# A nanobody against a GCN5 N-acetyltransferase, swap by swap

The target is a GCN5 N-acetyltransferase from Aliidongia, possibly a single domain of it. The binder is a 125-residue nanobody. All structures and binding effects here are computed, not measured.

Target sequence: MAGPVRLVAVAPDDARATAPCLPVLRVLRPHLGADEAVLAQLARQAAEGYRLLAAVDSEDKVLALAGWRFQENTVYGRFLYVDDLVTLPDRRGEGLGECLIEALAAQARAAGCRRLALDSGVTNSAAHRFYFRQRLTVGAFRFSLPLD

Starting nanobody: DVQLVESGGGLVNPGGSLRLSCAASGRTLSRYPTGWFRQAPGKEREFVVAINRRFIYEDAVSLEGRFTISRDNAKNTVYLQINSLRPEDTAVYYCASLASERQKFGILPSEFAYWGQGTLVTVSS

Predicted complex (target, then binder):
Amino acid sequence: MAGPVRLVAVAPDDARATAPCLPVLRVLRPHLGADEAVLAQLARQAAEGYRLLAAVDSEDKVLALAGWRFQENTVYGRFLYVDDLVTLPDRRGEGLGECLIEALAAQARAAGCRRLALDSGVTNSAAHRFYFRQRLTVGAFRFSLPLD
Amino acid sequence: DVQLVESGGGLVNPGGSLRLSCAASGRTLSRYPTGWFRQAPGKEREFVVAINRRFIYEDAVSLEGRFTISRDNAKNTVYLQINSLRPEDTAVYYCASLASERQKFGILPSEFAYWGQGTLVTVSS
């Protein structure tokens, strides 16, 4: 039997540690450009508090990934925001996403947060069904204005 | 009722290794998330690592991957392998188990219902 999957914190400003996460991140963000540019962007995000939690197998292959950060605003006070949550297509249905959310919820509780929040595209029905199973509810619409 | 008994602590030189054990009775550890905590003199009990049915949660960045949890289901025992020991790792190490198998992870000591007596690890300075 294969050993347990490990949930491992990855420093987004450590390019060597972060590079194995990129194939998984691209499943969610196929528009991302060359690896060097993505690594530089993740390092800039790390300076703003962005963190990575990876689910890895016994061979250190990244199977699922969560990008997240603590935020504070007047709506929620301090809370944990999940920027990215993605599982390799051939590993879906194995509880990896649920495990990542539960691990992040534990971190949020330890930090005194009363809320974990995320956004999901309106056409991504499979993700919506998953989030409802995790007891998340819809709280708002996200509006955006493109600025060229 | 549920009992957790730690063993394996002792005096070690810097750079050495130890394996701690947490044997359980009254509860099947493979069904309930189990974790290791430590408490250095004058400090609060702090989270080290946890394992649940299928997943290990490591605070690897702060512990530099030196702490590895494993479980032997046949012996109903959870282990903590501590490598590259440093004087600041000196602490009483505790095994703890969550109250409910529905909660997959816990980090705060208040989330854990059952605790062992602790085993002392001393790293000579």

Numbering runs sequentially along each chain, without an antibody numbering scheme. Target residues are labelled as such; all others belong to the nanobody.

The starting design sits on two loops. In CDR2, Arg54, Ile56 and Glu58 form backbone hydrogen bonds with the target strand at Val5 and Leu7, while Phe55 and Tyr57 reach the neighbouring helix. CDR3 lies along that helix, from target Cys99 to Ala110. Each mutant is made from and compared with the reference, the best design so far.

## Leu108→Pro

Leu108 in CDR3 rests on target Ala110. With proline, predicted binding is greatly reduced, and no reliable pose emerges. Proline may distort the loop as well as shortening the hydrophobic contact.

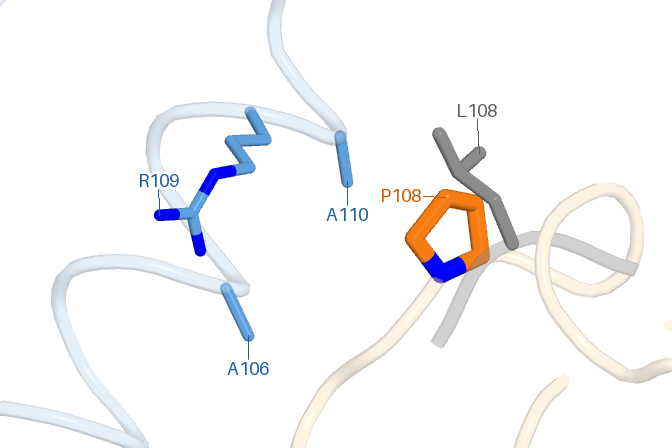
Leu108→Pro near target Ala106, Arg109 and Ala110, with the old side chain gray, the new one orange and target residues blue. These views use one predicted model apiece and draw its polar contacts as dashes; a bond that most other predictions lack is treated as absent in the text.

## Phe105→Tyr

Phe105 packs against target Leu7, Cys99 and Glu102, and hydrogen-bonds to target Arg109 through the backbone. Tyrosine is predicted to impair binding severely, leaving the placement uncertain. This largely nonpolar site may have no room or partner for a hydroxyl.

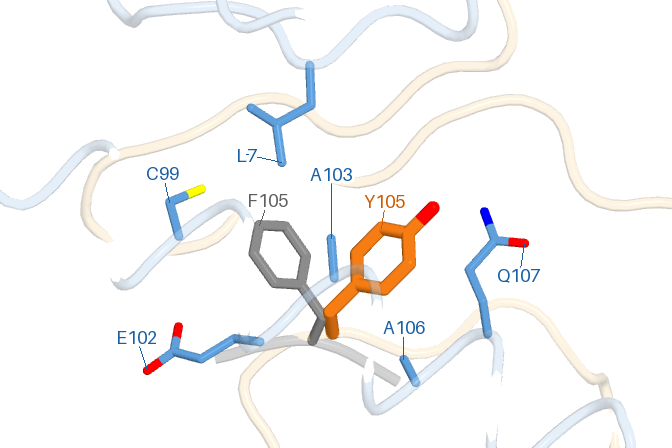
Phe105→Tyr with target Leu7, Cys99, Glu102 and Ala103.

## Phe105→Asp

Aspartate replaces the same ring between target Leu7 and the helix. The modelled interaction gets much weaker, with no settled pose. Losing the ring and putting a negative charge near target Glu102 are both likely costs.

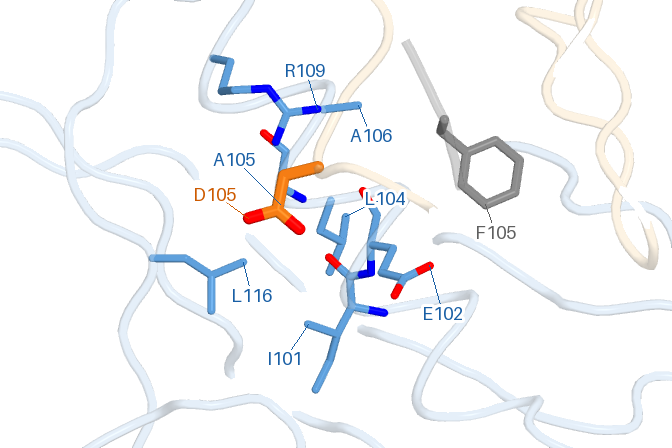
Phe105→Asp laid onto the earlier design's pose, near target Glu102, Ala106 and Arg109.

## Lys104→His

Lys104 leans on target Glu102. The histidine mutant is predicted to bind far more weakly and cannot be placed confidently. A long, positive side chain probably suits this acidic surface better than a short, mostly neutral ring.

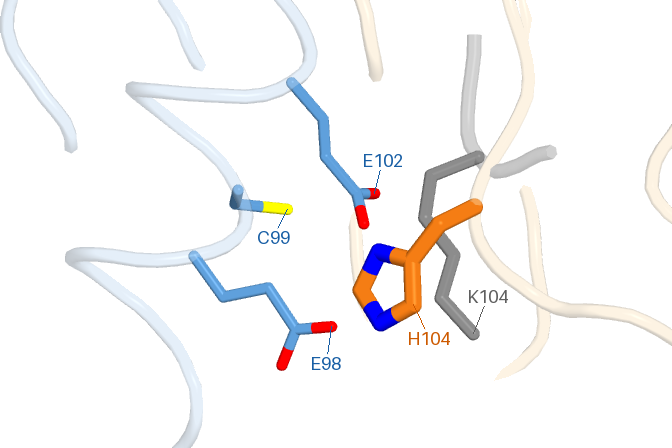
Lys104→His beside target Glu98, Cys99 and Glu102.

## Glu111→Gln

Glu111 forms a salt bridge with target Arg109. Glutamine is predicted to impair binding, and the pose becomes doubtful. Because it keeps the shape but drops the charge, the ion pair probably matters.

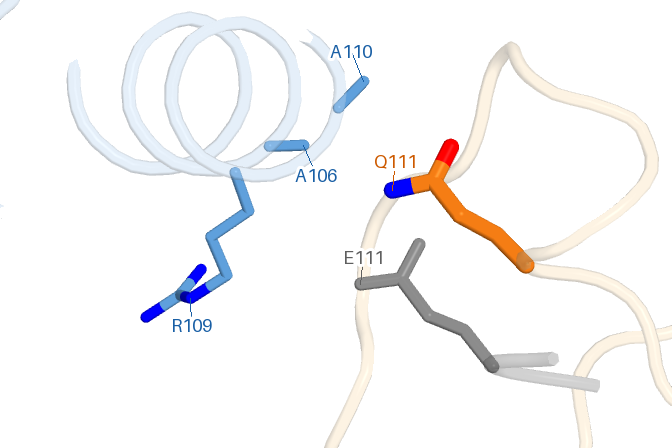
Glu111→Gln near target Arg109 and Ala110.

## Phe55→Trp

Phe55 in CDR2 nestles against target Val5, Leu96 and Cys99. With tryptophan, the modelled interaction gets weaker. The new ring keeps target Val5 and Cys99 but loses Leu96, suggesting that it is too bulky to seat as well.

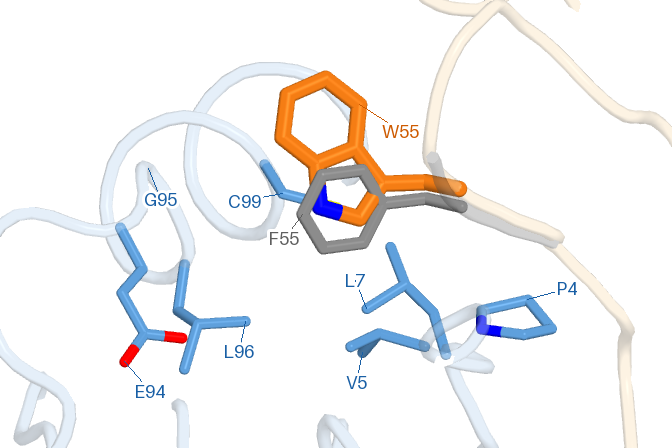
Phe55→Trp among target Val5, Leu96 and Cys99.

## Phe105→Ile/Glu111→Thr

These swaps replace the ring on target Leu7 and the charged partner of target Arg109. Predicted binding is sharply reduced, without a dependable pose. Lost aromatic packing, the lost salt bridge or both could be responsible.

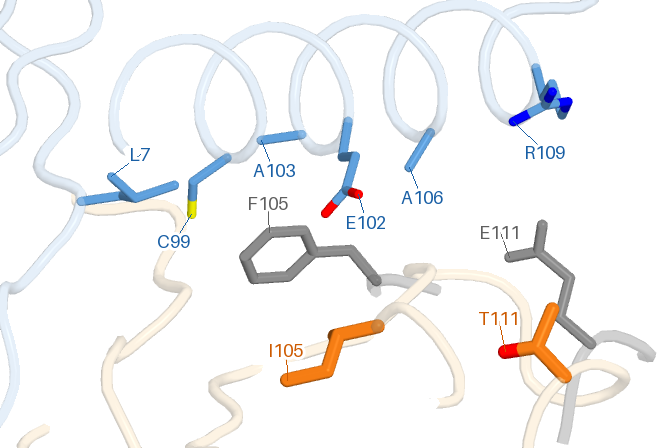
Phe105→Ile/Glu111→Thr with target Leu7, Cys99, Glu102 and Arg109.

## Ile51→Thr

Ile51 only grazes target Pro4. Threonine is predicted to impair binding greatly, and no clear arrangement is found. So light a contact does not explain this; isoleucine may support the shape of CDR2.

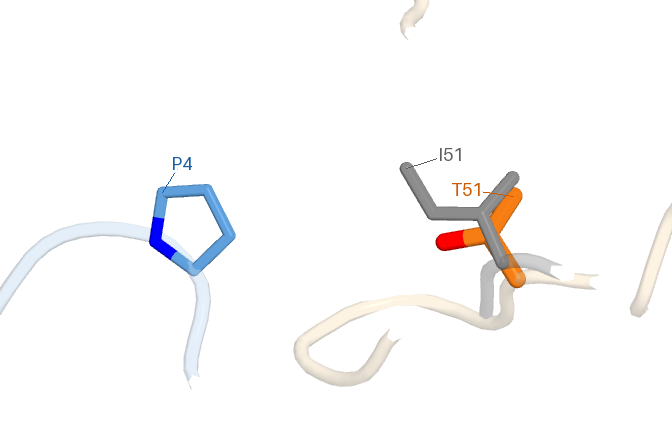
Ile51→Thr near target Pro4.

## Leu108→Trp/Glu111→Asp

Leu108 covers target Ala110, and Glu111 pairs with target Arg109. The double mutant is predicted to bind much more weakly, in no well-defined position. Tryptophan may crowd the helix and aspartate may fall short of the arginine, but their effects cannot be separated.

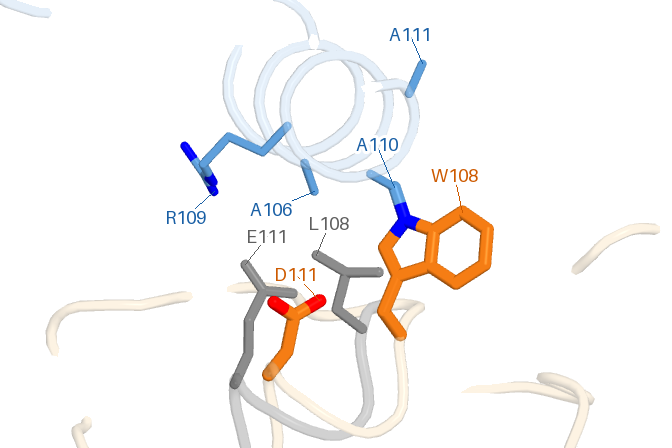
Leu108→Trp/Glu111→Asp beside target Arg109 and Ala110.

## Phe55→Leu/Leu108→Phe

Phe55 touches target Val5, Leu96 and Cys99, while Leu108 touches target Ala110. The modelled interaction gets far weaker, and the pose is unresolved. Both positions stay hydrophobic, so shape is the likely problem at one or both.

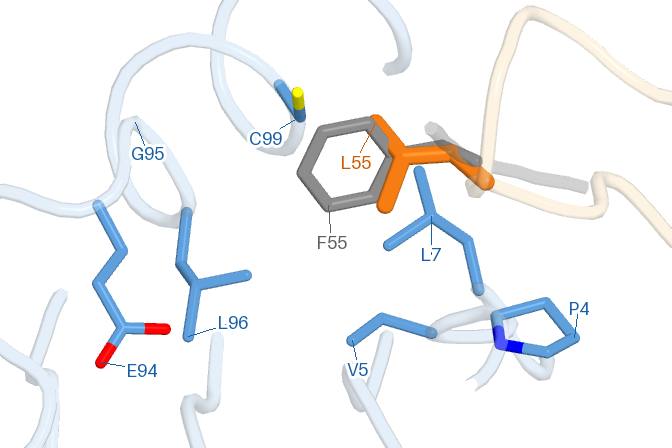
The Phe55→Leu swap, with target Val5, Leu96 and Cys99.

## Asn52→Arg

Asn52 in CDR2 has no lasting contact with the target. Arginine is predicted to improve binding greatly, and this mutant becomes the reference. Arg52 forms a salt bridge with target Glu102, plausibly because it has both the reach and the charge.

Its neighbours adjust too. Arg54 gains contacts with target Ala2 and Gly3, Tyr57 leaves target Gln107 to hydrogen-bond with Glu102, and Ile56 releases target Pro4. These shifts may contribute.

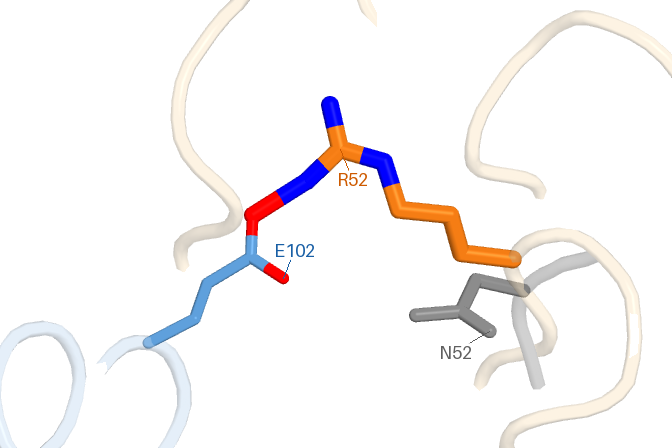
Asn52→Arg and target Glu102.

## Leu108→Phe

In the Arg52 reference, Leu108 still sits on target Ala110. With phenylalanine, predicted binding is greatly reduced. The ring touches target Arg109 as well as Ala110, but Tyr57 and Phe105 lose hydrogen bonds to target Glu102, and Phe105 leaves target Ala106. Lys104 also approaches the like-charged target Arg109. The extra bulk appears to displace the loop.

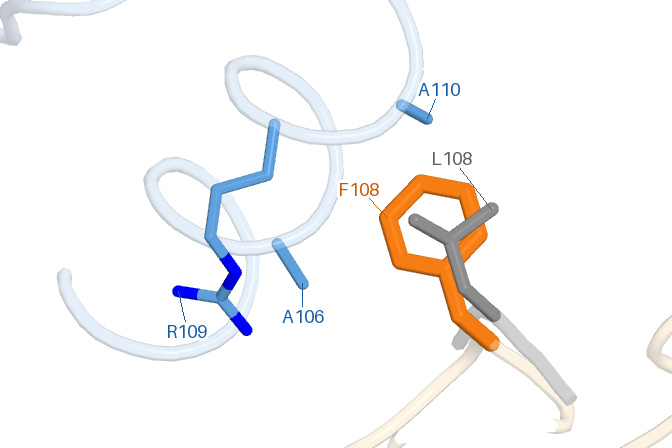
Leu108→Phe against target Arg109 and Ala110.

## Tyr57→Met

Tyr57 contacts target Leu7, Cys99 and Ala103 and hydrogen-bonds to target Glu102. With methionine, predicted binding is essentially unchanged, so the reference keeps tyrosine. Met57 retains only target Ala103. Phe105 gains target Cys99 and Ala103 while giving up Ala106 and its bond to Glu102, and this repacking may compensate.

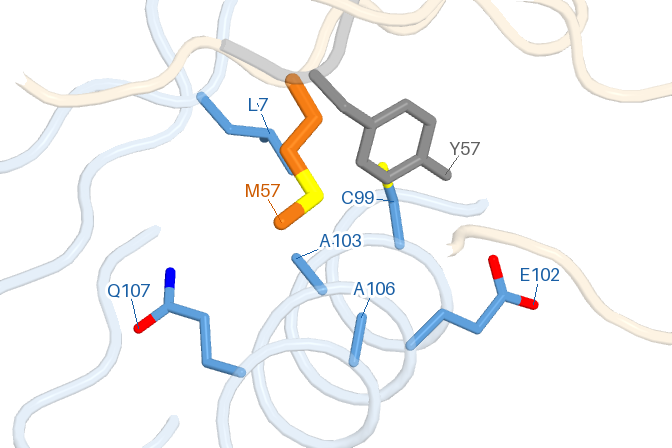
Tyr57→Met with target Leu7, Cys99, Glu102 and Ala103.

## Phe55→Leu

Phe55 now lies against target Val5, Gly95 and Cys99. Leucine alone is predicted to impair binding severely, and no trustworthy pose results. Together with the tryptophan mutant, this suggests a site fitted to a flat ring of phenylalanine's size.

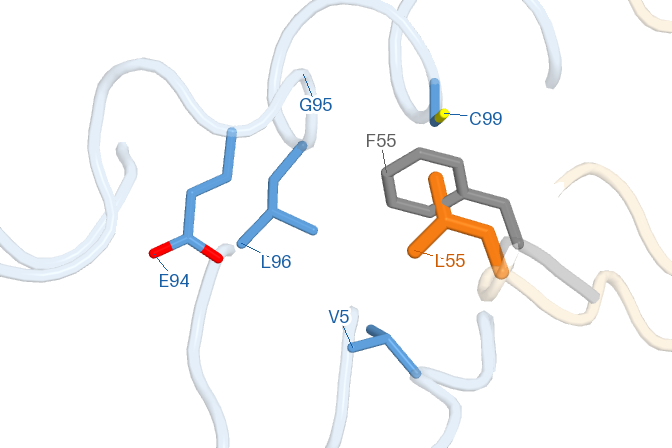
Phe55→Leu among target Val5, Gly95 and Cys99.

## Arg54→Lys/Lys104→Pro

Arg54 touches target Ala2, hydrogen-bonds to the target backbone at Gly3, Val5 and Glu94, and forms a salt bridge with Glu94 near the like-charged target Arg91. Lys104 brushes target Glu102 and Arg109. The modelled interaction gets much weaker.

Lys54 keeps the Val5 bond and both charge interactions but loses the rest. Pro104 makes no steady contact, and Ile56 regains target Pro4. Lost arginine hydrogen bonds or a proline-constrained CDR3 could each explain the result.

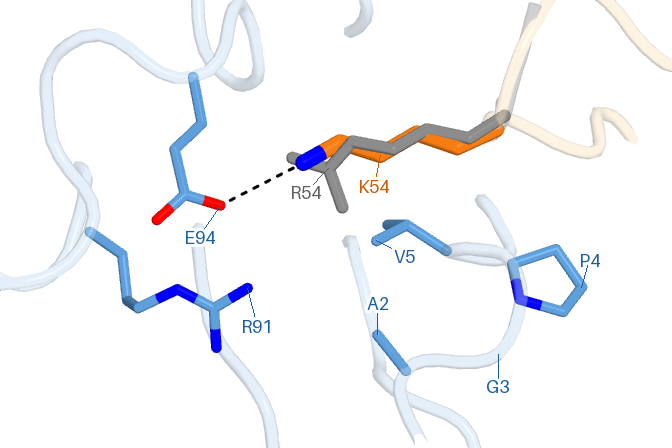
The Arg54→Lys swap, with target Ala2, Gly3, Val5, Arg91 and Glu94.

## Pro33→Ala/Arg53→Gly

Neither Pro33 in CDR1 nor Arg53 in CDR2 steadily touches the target. The mutant is predicted to bind more tightly, and both swaps enter the reference. The new residues make no steady contact either. Added backbone freedom might help the loops settle, but neither swap can be credited alone.

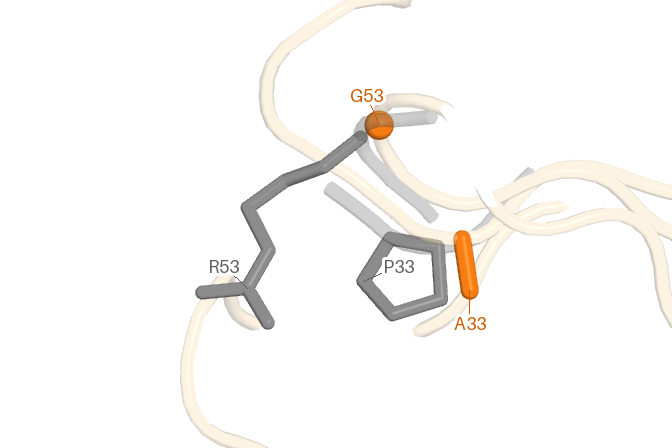
Pro33→Ala/Arg53→Gly, with no target residue close enough to draw.

## Phe112→Tyr

Phe112 in CDR3 has no persistent target contact. With tyrosine, predicted binding is improved, and the swap is carried forward. Tyr112 also stays off the target, so contacts offer no explanation; its hydroxyl may steady the loop.

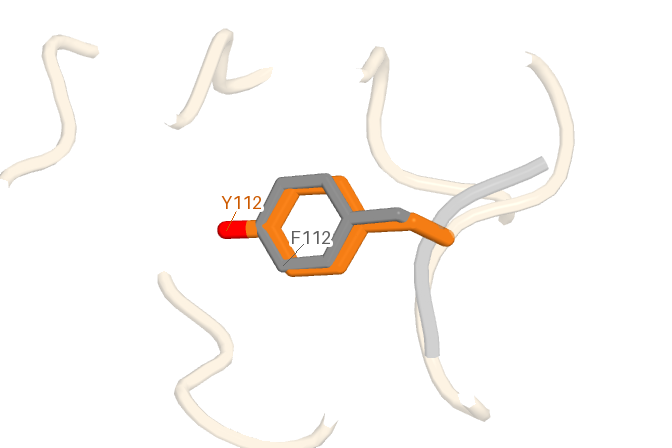
Phe112→Tyr, with no target residue close enough to draw.

## Arg54→Phe

Arg54 touches target Ala2, bonds to the target backbone at Gly3 and Val5, and pairs with target Glu94 near Arg91. Phenylalanine is predicted to impair binding. It keeps only the backbone bond to Val5, while Ile56 picks up target Pro4. Losing arginine's polar contacts apparently outweighs any relief from repulsion by target Arg91.

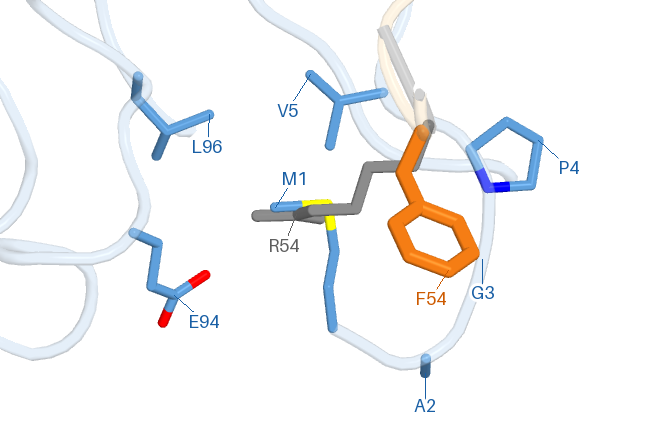
Arg54→Phe near target Ala2, Gly3, Val5 and Glu94.

## The resulting design

The best design carries Pro33→Ala/Asn52→Arg/Arg53→Gly/Phe112→Tyr. It is predicted to bind far more tightly than the start, with a confidently modelled interface.

Final nanobody: DVQLVESGGGLVNPGGSLRLSCAASGRTLSRYATGWFRQAPGKEREFVVAIRGRFIYEDAVSLEGRFTISRDNAKNTVYLQINSLRPEDTAVYYCASLASERQKFGILPSEYAYWGQGTLVTVSS

Here Lys104 forms a salt bridge with target Glu98, Tyr57 packs only on target Ala103, and Arg102 lies near the like-charged target Arg135. Arg52's bridge to target Glu102 is no longer among the steady contacts, so it may not be the whole reason for that swap's benefit.

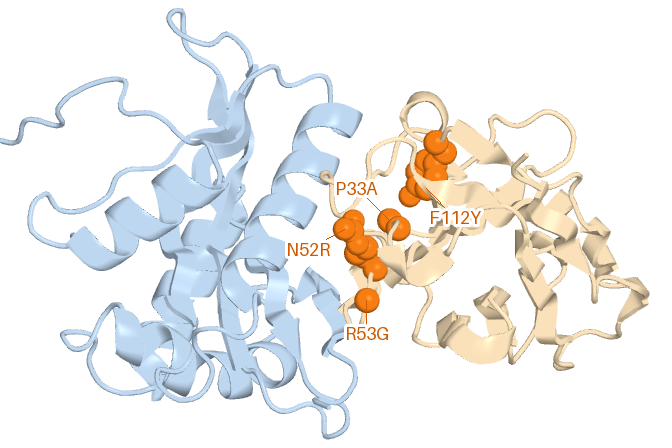
The final complex, target pale blue and nanobody pale orange, with side chains that differ from the start as orange spheres.

## What this target wants from a binder

The predictions favor a CDR2 backbone paired with target Val5 and Leu7, backed by closely fitted hydrophobic residues: phenylalanine at 55 against target Val5, Leu96 and Cys99, phenylalanine at 105 between target Leu7 and the helix, and leucine at 108 on target Ala110. Ile56, Glu58 and Ile107 also contact the target but were never varied. Position 57 tolerates methionine.

Around this core, they favor complementary charges: arginine at 52 and 54 and lysine at 104 toward the target's Glu94, Glu98 and Glu102, and glutamate at 111 for target Arg109. Away from direct contact, they favor Ala33 with Gly53, and Tyr112.

They argue against resizing the residues at 55 and 108, adding polarity at 105, removing the charges at 54, 104 or 111, putting proline at 108, and trading Ile51 for threonine.